Reading a nanobody's contacts on an N-acetyltransferase

Target, a GNAT family N-acetyltransferase from the Terrabacteria group (possibly one domain of it): MAPTRIRRAINSDAGPLARVHVDTWRTAYAGVVPADYLAGLSYEARESRWNDIFAAGQPATSTFVAETDMGEIIGFASGGPERLGNPAYEGEIYAVYVLQEHQRLGVGRRVFDAVVQQLLRDGFASMMLWVLEDNRRARRFYESMGGEQVGQRTITIGGADLTELSYGWKDISGIA
Starting nanobody, 112 residues: EVQLVESGGGLVQAGGSLRLSCVASGISLANKYIAWYRQPPGNERDWVATIYRERIFYADSVKGRFTVSRDNAKNTLYLQMNSLEPEDTATYYCWDLAHQIWGQGTLVTVSS

This is the structural model for those sequences.
Amino acid sequence: MAPTRIRRAINSDAGPLARVHVDTWRTAYAGVVPADYLAGLSYEARESRWNDIFAAGQPATSTFVAETDMGEIIGFASGGPERLGNPAYEGEIYAVYVLQEHQRLGVGRRVFDAVVQQLLRDGFASMMLWVLEDNRRARRFYESMGGEQVGQRTITIGGADLTELSYGWKDISGIA
Amino acid sequence: EVQLVESGGGLVQAGGSLRLSCVASGISLANKYIAWYRQPPGNERDWVATIYRERIFYADSVKGRFTVSRDNAKNTLYLQMNSLEPEDTATYYCWDLAHQIWGQGTLVTVSS
């Protein structure tokens, strides 16, 4: 593994986070999410949203970044309370993104594990996440981490109706 | 469409009490992560309190004075504010994590 450290995101990471977010969407969802929607993603708008997240300071939410020894942010994961009120799961992984050129080197696992550990520290015993059905790489990753498919929904992105699957973990204490 | 509507703001003397309401439509508040924020005049929004399922979190500046509660039958979140101080003067907003939406706000003015 390249010398990469996992740390909690800080306010000055908003720009790098926006870059990882947008760039990973464009690579991971090419051919899945409409191309004009992906082309219209804005680094500036995404950075503004990250600044808002940091300014809000919401309890029990977290973002962890993977940083190279040269200071480049190459991946992140976010998590916190389950957002929709699902009675079966207390916590949620909101995002796991790693720049394409840094994938399959264990970075995704490490940021995922950091968020899971933070969920445990915040008193969550269970978690779930959503993933596009057609994102087979991410689905295999979550299944390898012990996630069980527990639901699905239709979402609309860029005018296209897409299927998301949910994966659940009833006991997250043994994952990390 | 999901909407949050705050009410109950007004002018109150220091040391007084006020109860704010946040009524939700298009979303059930049960088990959801809903928060109160406030924006003092000329300042950024500050987090005040959060309810998530049976867990309630408070900013240090309001602990012991403010209480959050939820009435699922009325789909309403409440903020009971006691021992009000002039620095509590702000527009108060409720905010929904799932949809990341704000209400329109309700102004609280605490006079000395």

GNAT enzymes transfer an acetyl group from acetyl-CoA to a substrate. The target's site is built mostly from loops: G57 to T61, E82 to P87 with Y89 and E90, and G123 with F124. I53, A56 and D122 add helix surface, and P81 and Y94 add strand. It therefore offers small and nonpolar patches (A56, P59, A60, P81, F124) beside two acidic side chains, E82 and E90.

The starting binder meets this site with all three CDRs. In CDR1, N31, K32 and Y33 lie along G85, L84, P59 and P81. In CDR2, Y52, R53 and R55 cover the acidic loop and F124, while F57 rests on P59. In CDR3, W95 sits on Q58, and L97 and A98 sit near R83. Y37 and W47 add framework contacts. Residues are numbered sequentially along each chain, not by an antibody scheme.

All structures and binding outcomes here come from a prediction model; no assay has measured them. Each variant is compared with the baseline, the best design so far, which at first is the starting nanobody.

Problem: L97 is a CDR3 leucine of the binder that packs against the target's P81 and R83. The mutation L97N replaces it with a polar amide. State whether L97N is favourable or unfavourable for binding.

Solution: Strongly unfavourable, by prediction. The model does not place the variant reliably, so there are no new contacts to read. A likely reason is that asparagine is shorter and more polar than leucine, and offers P81 less nonpolar surface. The baseline stays as it is.

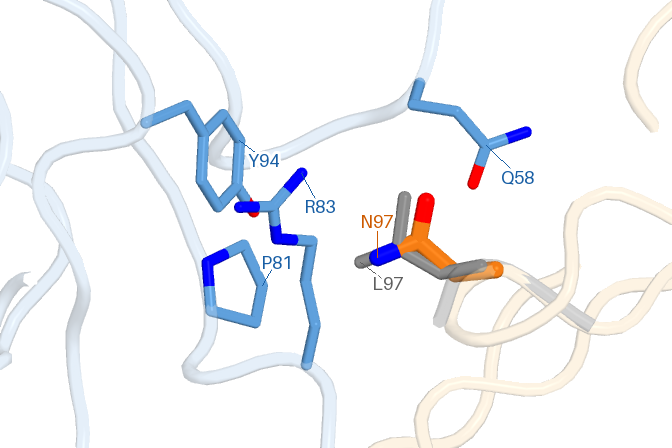
Close-up of L97N, with the old side chain in gray, the new one in orange and the target's Q58, P81, R83 and Y94 in blue. These views use one predicted model apiece and draw its polar contacts as dashes; the discussion ignores those that don't recur across predictions.

Problem: Y52, in CDR2, packs on the target's P81 and F124, and its side chain hydrogen-bonds to the backbone of E82 and E90. Does Y52R disrupt the binder's association with the target?

Solution: Yes, the predicted association is disrupted, though not as severely as with L97N. No dependable pose emerges for R52. Arginine brings a positive charge close to acidic residues, but it lacks the aromatic ring that lies on P81 and F124, and that loss probably matters more. The baseline is unchanged.

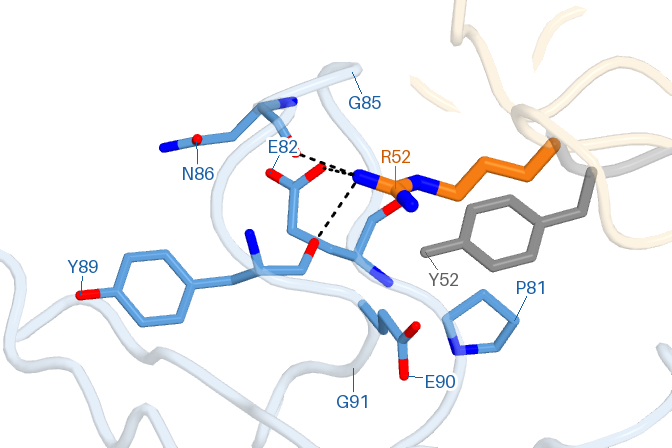
Close-up of Y52R with the target's P81, E82, G85, N86, Y89, E90 and G91.

Problem: Q100, near the end of CDR3, hydrogen-bonds to R49 of the target. What consequence does Q100Y have for the binding of the binder to the target?

Solution: Essentially none is predicted. Y100 now packs on R49 instead of hydrogen-bonding to it, while the binder's Y33 and Y37 each gain a hydrogen bond to the target's Q58. One kind of contact with R49 seems to stand in for the other, and the extra bonds bring no visible gain. The variant is not carried forward.

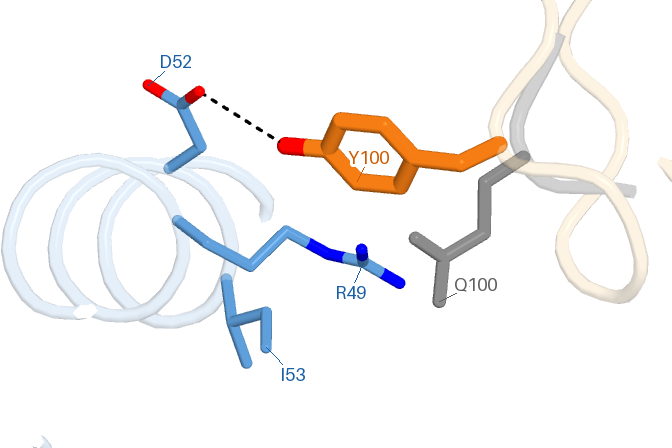
Close-up of Q100Y with the target's R49, D52 and I53.

Problem: The variant K32Y/Y33Q/A98Q changes two CDR1 residues and one in CDR3. K32 packs on the target's L84 and G85; Y33 packs on P59 and P81 and hydrogen-bonds to the backbone of P59; A98 packs on R83. State whether K32Y/Y33Q/A98Q is favourable or unfavourable for binding.

Solution: Unfavourable, with a large predicted loss. None of the three new side chains is placed with confidence. Glutamine at 33 gives up an aromatic ring beside two prolines, which may contribute, but the mutations arrive together and the blame cannot be divided. The baseline remains the starting design.

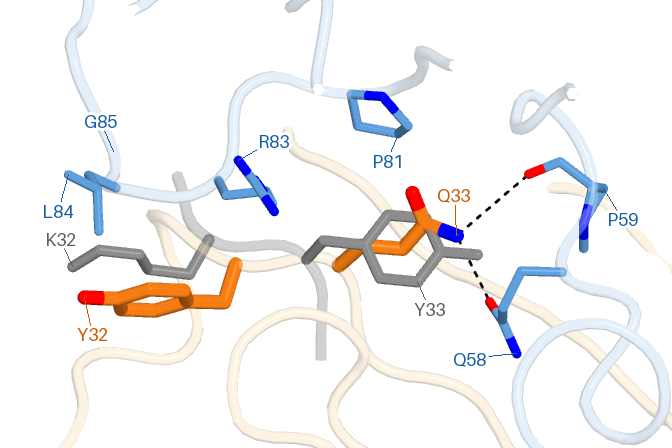
Close-up of K32Y and Y33Q with the target's Q58, P59, P81, R83, L84 and G85.

Problem: Y33 is now changed alone, to leucine. The tyrosine packs on the target's P59 and P81 and hydrogen-bonds to the backbone of P59. Does Y33L disrupt the binder's association with the target?

Solution: No, association is predicted to be promoted. L33 packs on Q58 and P81. Nearby, the binder's T50 gains packing and a hydrogen bond with Q58, and W95 reaches A56, while F57 loses its contact with P59. Leucine is smaller than tyrosine and wholly nonpolar, which probably suits this spot and lets its neighbours settle closer to Q58. Y33L becomes part of the baseline.

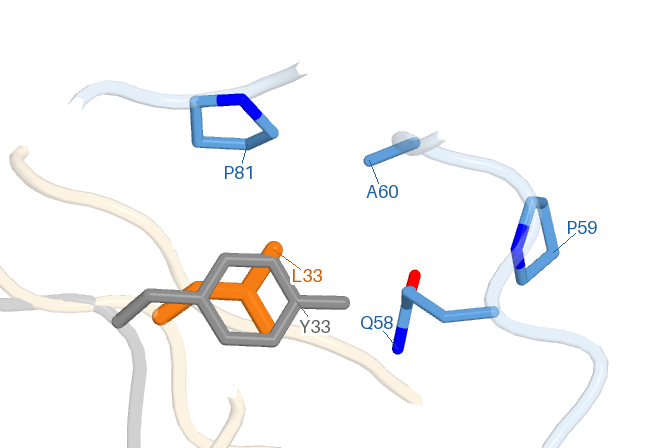
Close-up of Y33L with the target's Q58, P59, A60 and P81.

Problem: R53, in CDR2, forms a salt bridge with the target's E82 and hydrogen-bonds to the backbone of N86 and Y89. What consequence does R53L have for the binding of the binder to the target?

Solution: Binding is expected to become much weaker, and the model finds no trustworthy position for L53. Leucine has neither the charge to pair with E82 nor any polar group to hydrogen-bond with the loop, which is the probable cause. The baseline keeps R53.

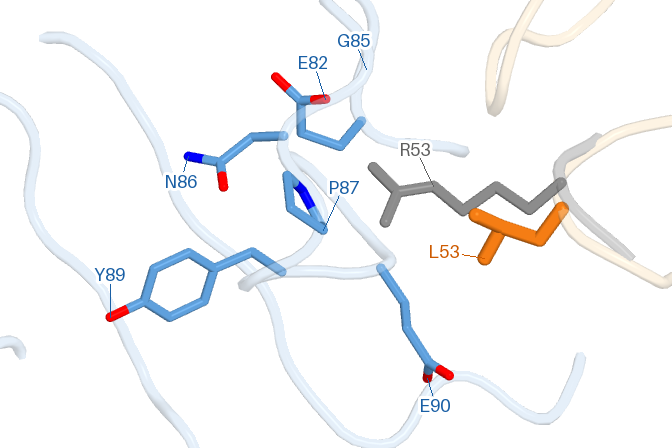
Close-up of R53L with the target's E82, G85, N86, P87, Y89 and E90.

Problem: A35, at the end of CDR1, only grazes the target's Q58. State whether A35N is favourable or unfavourable for binding.

Solution: Unfavourable, and by a wide predicted margin. The pose of N35 is not reliable. So large an effect from a residue with so little contact is not explained by the contacts themselves; perhaps a bigger, polar side chain is poorly tolerated where a small nonpolar one sat. The baseline is unchanged.

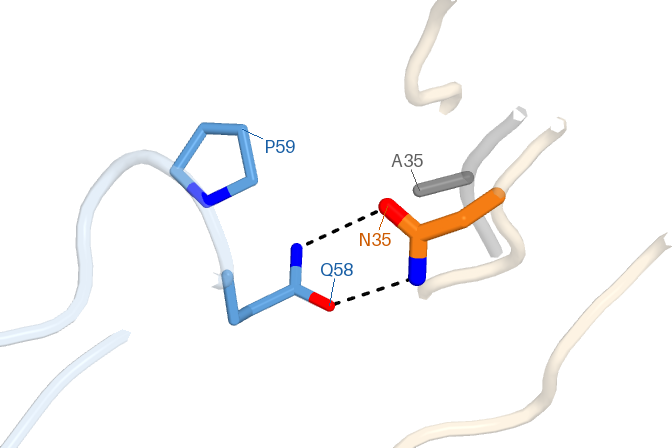
Close-up of A35N with the target's Q58 and P59.

Problem: The variant A30K/I34T/I56L touches the edges of the interface. A30, in CDR1, skims the target's G85; I34, in CDR1, and I56, in CDR2, have no steady contact with the target. Does A30K/I34T/I56L disrupt the binder's association with the target?

Solution: No, the model favors the variant over the baseline. The new residues touch the target no more than the old ones did. Elsewhere, the binder's N31 gains a hydrogen bond to the backbone of G85, and Q100 loses its packing on I53. These small shifts do not clearly explain the gain, and it cannot be assigned to any one of the three mutations. All three join the baseline.

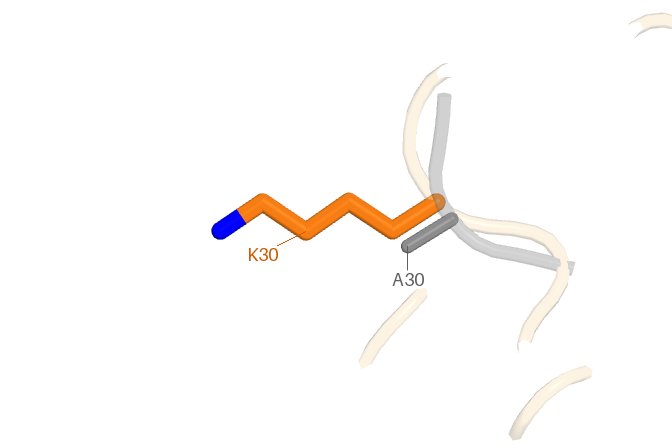
Close-up of A30K, where no target residue is close enough to be drawn.

Problem: The variant Y52F/R53L/R55G alters three CDR2 residues. In the baseline, Y52 packs on the target's P81, E90 and F124 and hydrogen-bonds to the backbone of E82 and E90. R53 holds E82 by a salt bridge and the backbone of N86 and Y89 by hydrogen bonds. R55 pairs with E90, hydrogen-bonds to the backbone of G123 and packs on F124. What consequence does Y52F/R53L/R55G have for the binding of the binder to the target?

Solution: Binding is predicted to become far weaker, with no confident placement for the new residues. The variant removes both arginine charges facing E82 and E90, as well as the tyrosine hydroxyl, so a loss is unsurprising. R53L alone was already very damaging; the shares of the other two remain unknown. The baseline stands.

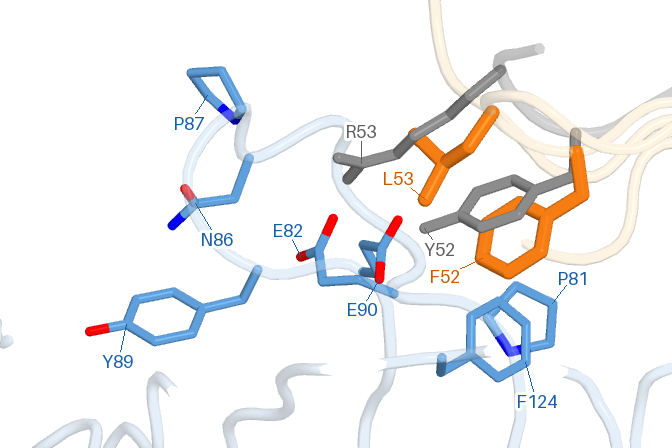
Close-up of Y52F and R53L, laid onto the earlier design's pose, with the target's P81, E82, N86, P87, Y89, E90 and F124.

Problem: F57, at the end of CDR2, has had no steady contact with the target since Y33L was adopted. State whether F57W is favourable or unfavourable for binding.

Solution: Favourable, according to the prediction. W57 packs on the target's A60. Tryptophan's larger aromatic surface probably lets it cover a small nonpolar residue that phenylalanine leaves untouched. F57W enters the baseline.

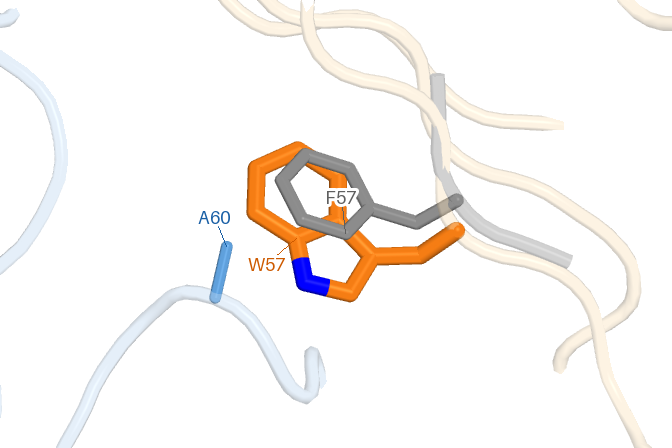
Close-up of F57W with the target's A60.

Problem: E54 lies in CDR2 between the two arginines but makes no steady contact with the target. E54K reverses its charge. Does E54K disrupt the binder's association with the target?

Solution: No, the predicted association is about the same. K54 has no steady contact either, and a side chain that does not engage the target can plausibly change charge at little cost. The baseline keeps E54.

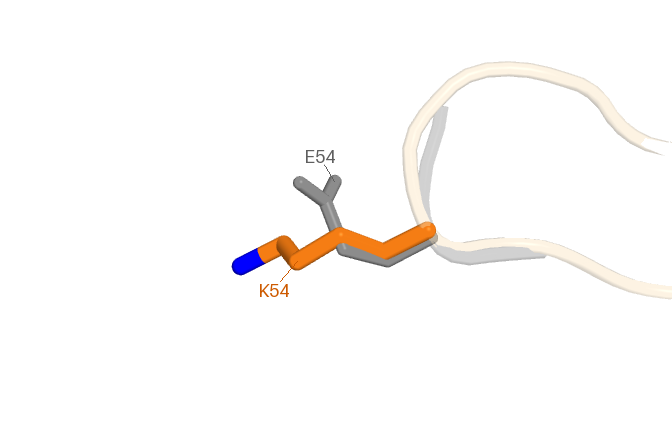
Close-up of E54K, where no target residue is close enough to be drawn.

Problem: The variant L33I/Y52W/R53K makes three changes that each keep something of the original chemistry. L33 packs on the target's Q58 and P81; Y52 packs on P81, E90 and F124 and hydrogen-bonds to the backbone of E82 and E90; R53 bridges to E82 and hydrogen-bonds to the backbone of N86 and Y89. What consequence does L33I/Y52W/R53K have for the binding of the binder to the target?

Solution: Binding is predicted to become much weaker. I33 and W52 keep the packing of their predecessors, but W52 loses both hydrogen bonds. K53 merely brushes Y89 and E90, without the bridge to E82. The binder's R55 also loses its salt bridge with E90, and L97 its packing on T61 and P81. Lost polar contacts are the likeliest cause, though the three mutations cannot be separated. The baseline is retained.

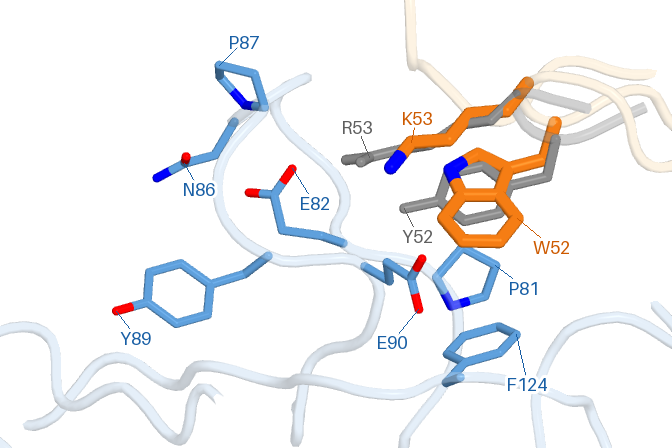
Close-up of Y52W and R53K with the target's P81, E82, N86, P87, Y89, E90 and F124.

Problem: L33, in CDR1, packs on the target's Q58 and P81. State whether L33K is favourable or unfavourable for binding.

Solution: Unfavourable, with a large predicted drop, even though K33 gains contacts. It still packs on Q58 and P81, and adds hydrogen bonds to Q58, T61 and the backbone of P59. Meanwhile the binder's T50 loses its packing on Q58, and L97 its packing on T61 and P81. Placing a charge where a nonpolar side chain sat probably costs more than the new bonds repay. L33 stays in the baseline.

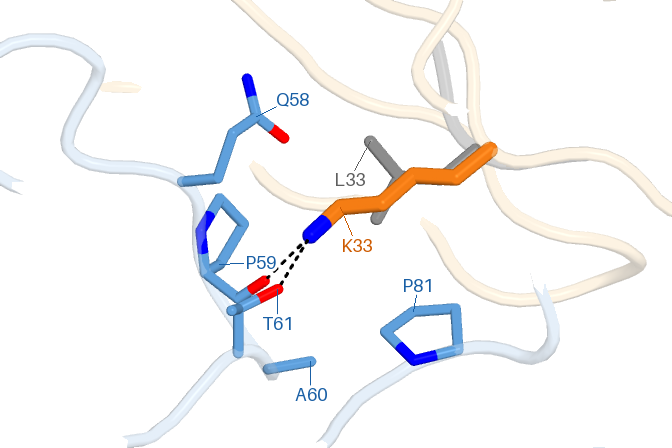
Close-up of L33K with the target's Q58, P59, A60, T61 and P81.

Problem: The same leucine, packed on Q58 and P81, is now replaced by an acid. Does L33D disrupt the binder's association with the target?

Solution: Yes, a weaker association is predicted. D33 keeps P81 but loses Q58. The binder's Y37 gains a hydrogen bond to Q58 and T50 shifts its packing from Q58 to P59, while L97 loses T61. As with lysine, a charged side chain seems ill suited to this spot, whichever its sign. The baseline does not change.

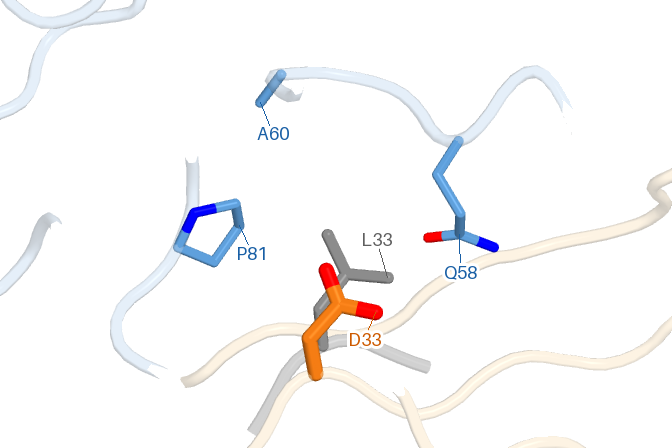
Close-up of L33D with the target's Q58, A60 and P81.

Problem: N31, in CDR1, packs on the target's G85. What consequence does N31D have for the binding of the binder to the target?

Solution: None of note is predicted. D31 packs on G85 just as N31 does. The two side chains are close in size, and glycine has no side chain to respond to the added charge, which may be why the change passes quietly. The baseline keeps N31.

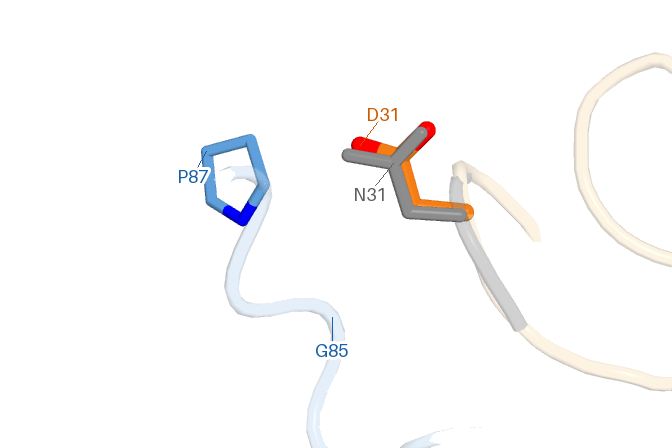
Close-up of N31D with the target's G85 and P87.

Problem: L33 is tested once more, this time against a larger nonpolar side chain. The leucine packs on the target's Q58 and P81. State whether L33F is favourable or unfavourable for binding.

Solution: Unfavourable, by prediction. F33 packs on Q58 and P81 and adds P59, and the binder's Q100 gains a hydrogen bond to R49. In exchange, T50 loses its packing on Q58, Y52 on E90, and L97 on T61. The ring is probably too bulky here, displacing neighbours as it gains its own contact. Leucine remains in the baseline.

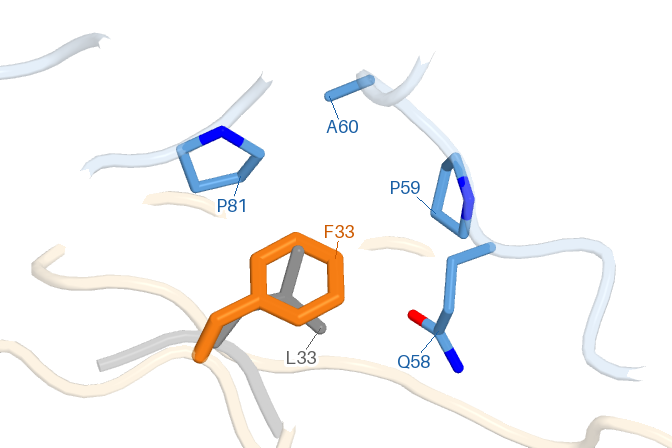
Close-up of L33F with the target's Q58, P59, A60 and P81.

Problem: K30, in CDR1, arrived with I34T and I56L and only skims the target's G85. Does K30Q disrupt the binder's association with the target?

Solution: No, association is predicted to be unaffected. Q30 skims G85 in the same way, so the lysine's positive charge appears to contribute little. The baseline is left as it was.

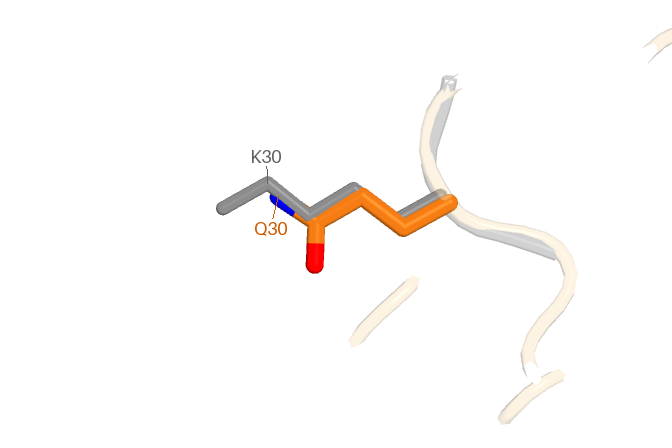
Close-up of K30Q, where no target residue is close enough to be drawn.

The best design overall is thus the starting nanobody with Y33L, A30K/I34T/I56L and F57W. It is predicted to bind far better than the start, through an interface the model places with confidence.

Final design: EVQLVESGGGLVQAGGSLRLSCVASGISLKNKLTAWYRQPPGNERDWVATIYRERLWYADSVKGRFTVSRDNAKNTLYLQMNSLEPEDTATYYCWDLAHQIWGQGTLVTVSS

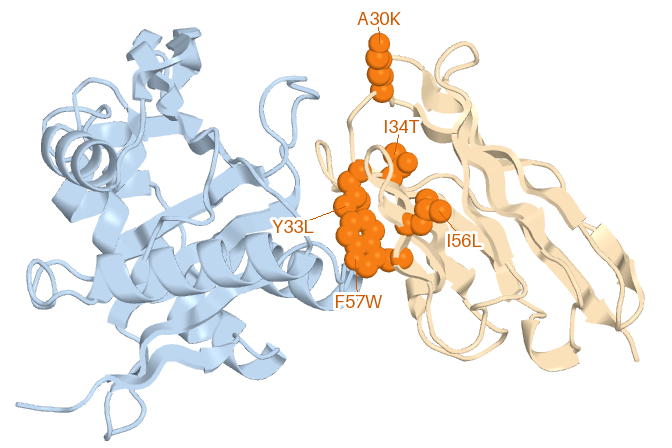
The whole final complex, with the target in pale blue, the binder in pale orange and the side chains that differ from the start as orange spheres.

What does this target want from a binder? The predictions favor a compact nonpolar side chain at position 33, beside Q58 and P81. Leucine does better there than tyrosine, phenylalanine, aspartate or lysine; glutamine and isoleucine appeared only in losing combinations, so their own effects are open. Facing the acidic loop, they favor arginine at 53, which pairs with E82 and hydrogen-bonds to the backbone of N86 and Y89. Leucine fails there, and lysine fails in company with other changes. R55, which pairs with E90, looks worth keeping, but it was changed only in combination. At 52, tyrosine both packs and hydrogen-bonds; arginine is worse, while phenylalanine and tryptophan were never tried alone. Position 97 calls for leucine rather than asparagine, position 57 favors the broad ring of tryptophan over A60, and position 35 is best left as a small alanine. Positions 30, 31, 54 and 100 tolerated the single changes tried. Above all, avoid putting charge at 33 or removing it at 53, and do not judge a mutation by its own new contacts alone: lysine and phenylalanine at 33 both gained some while their neighbours lost others.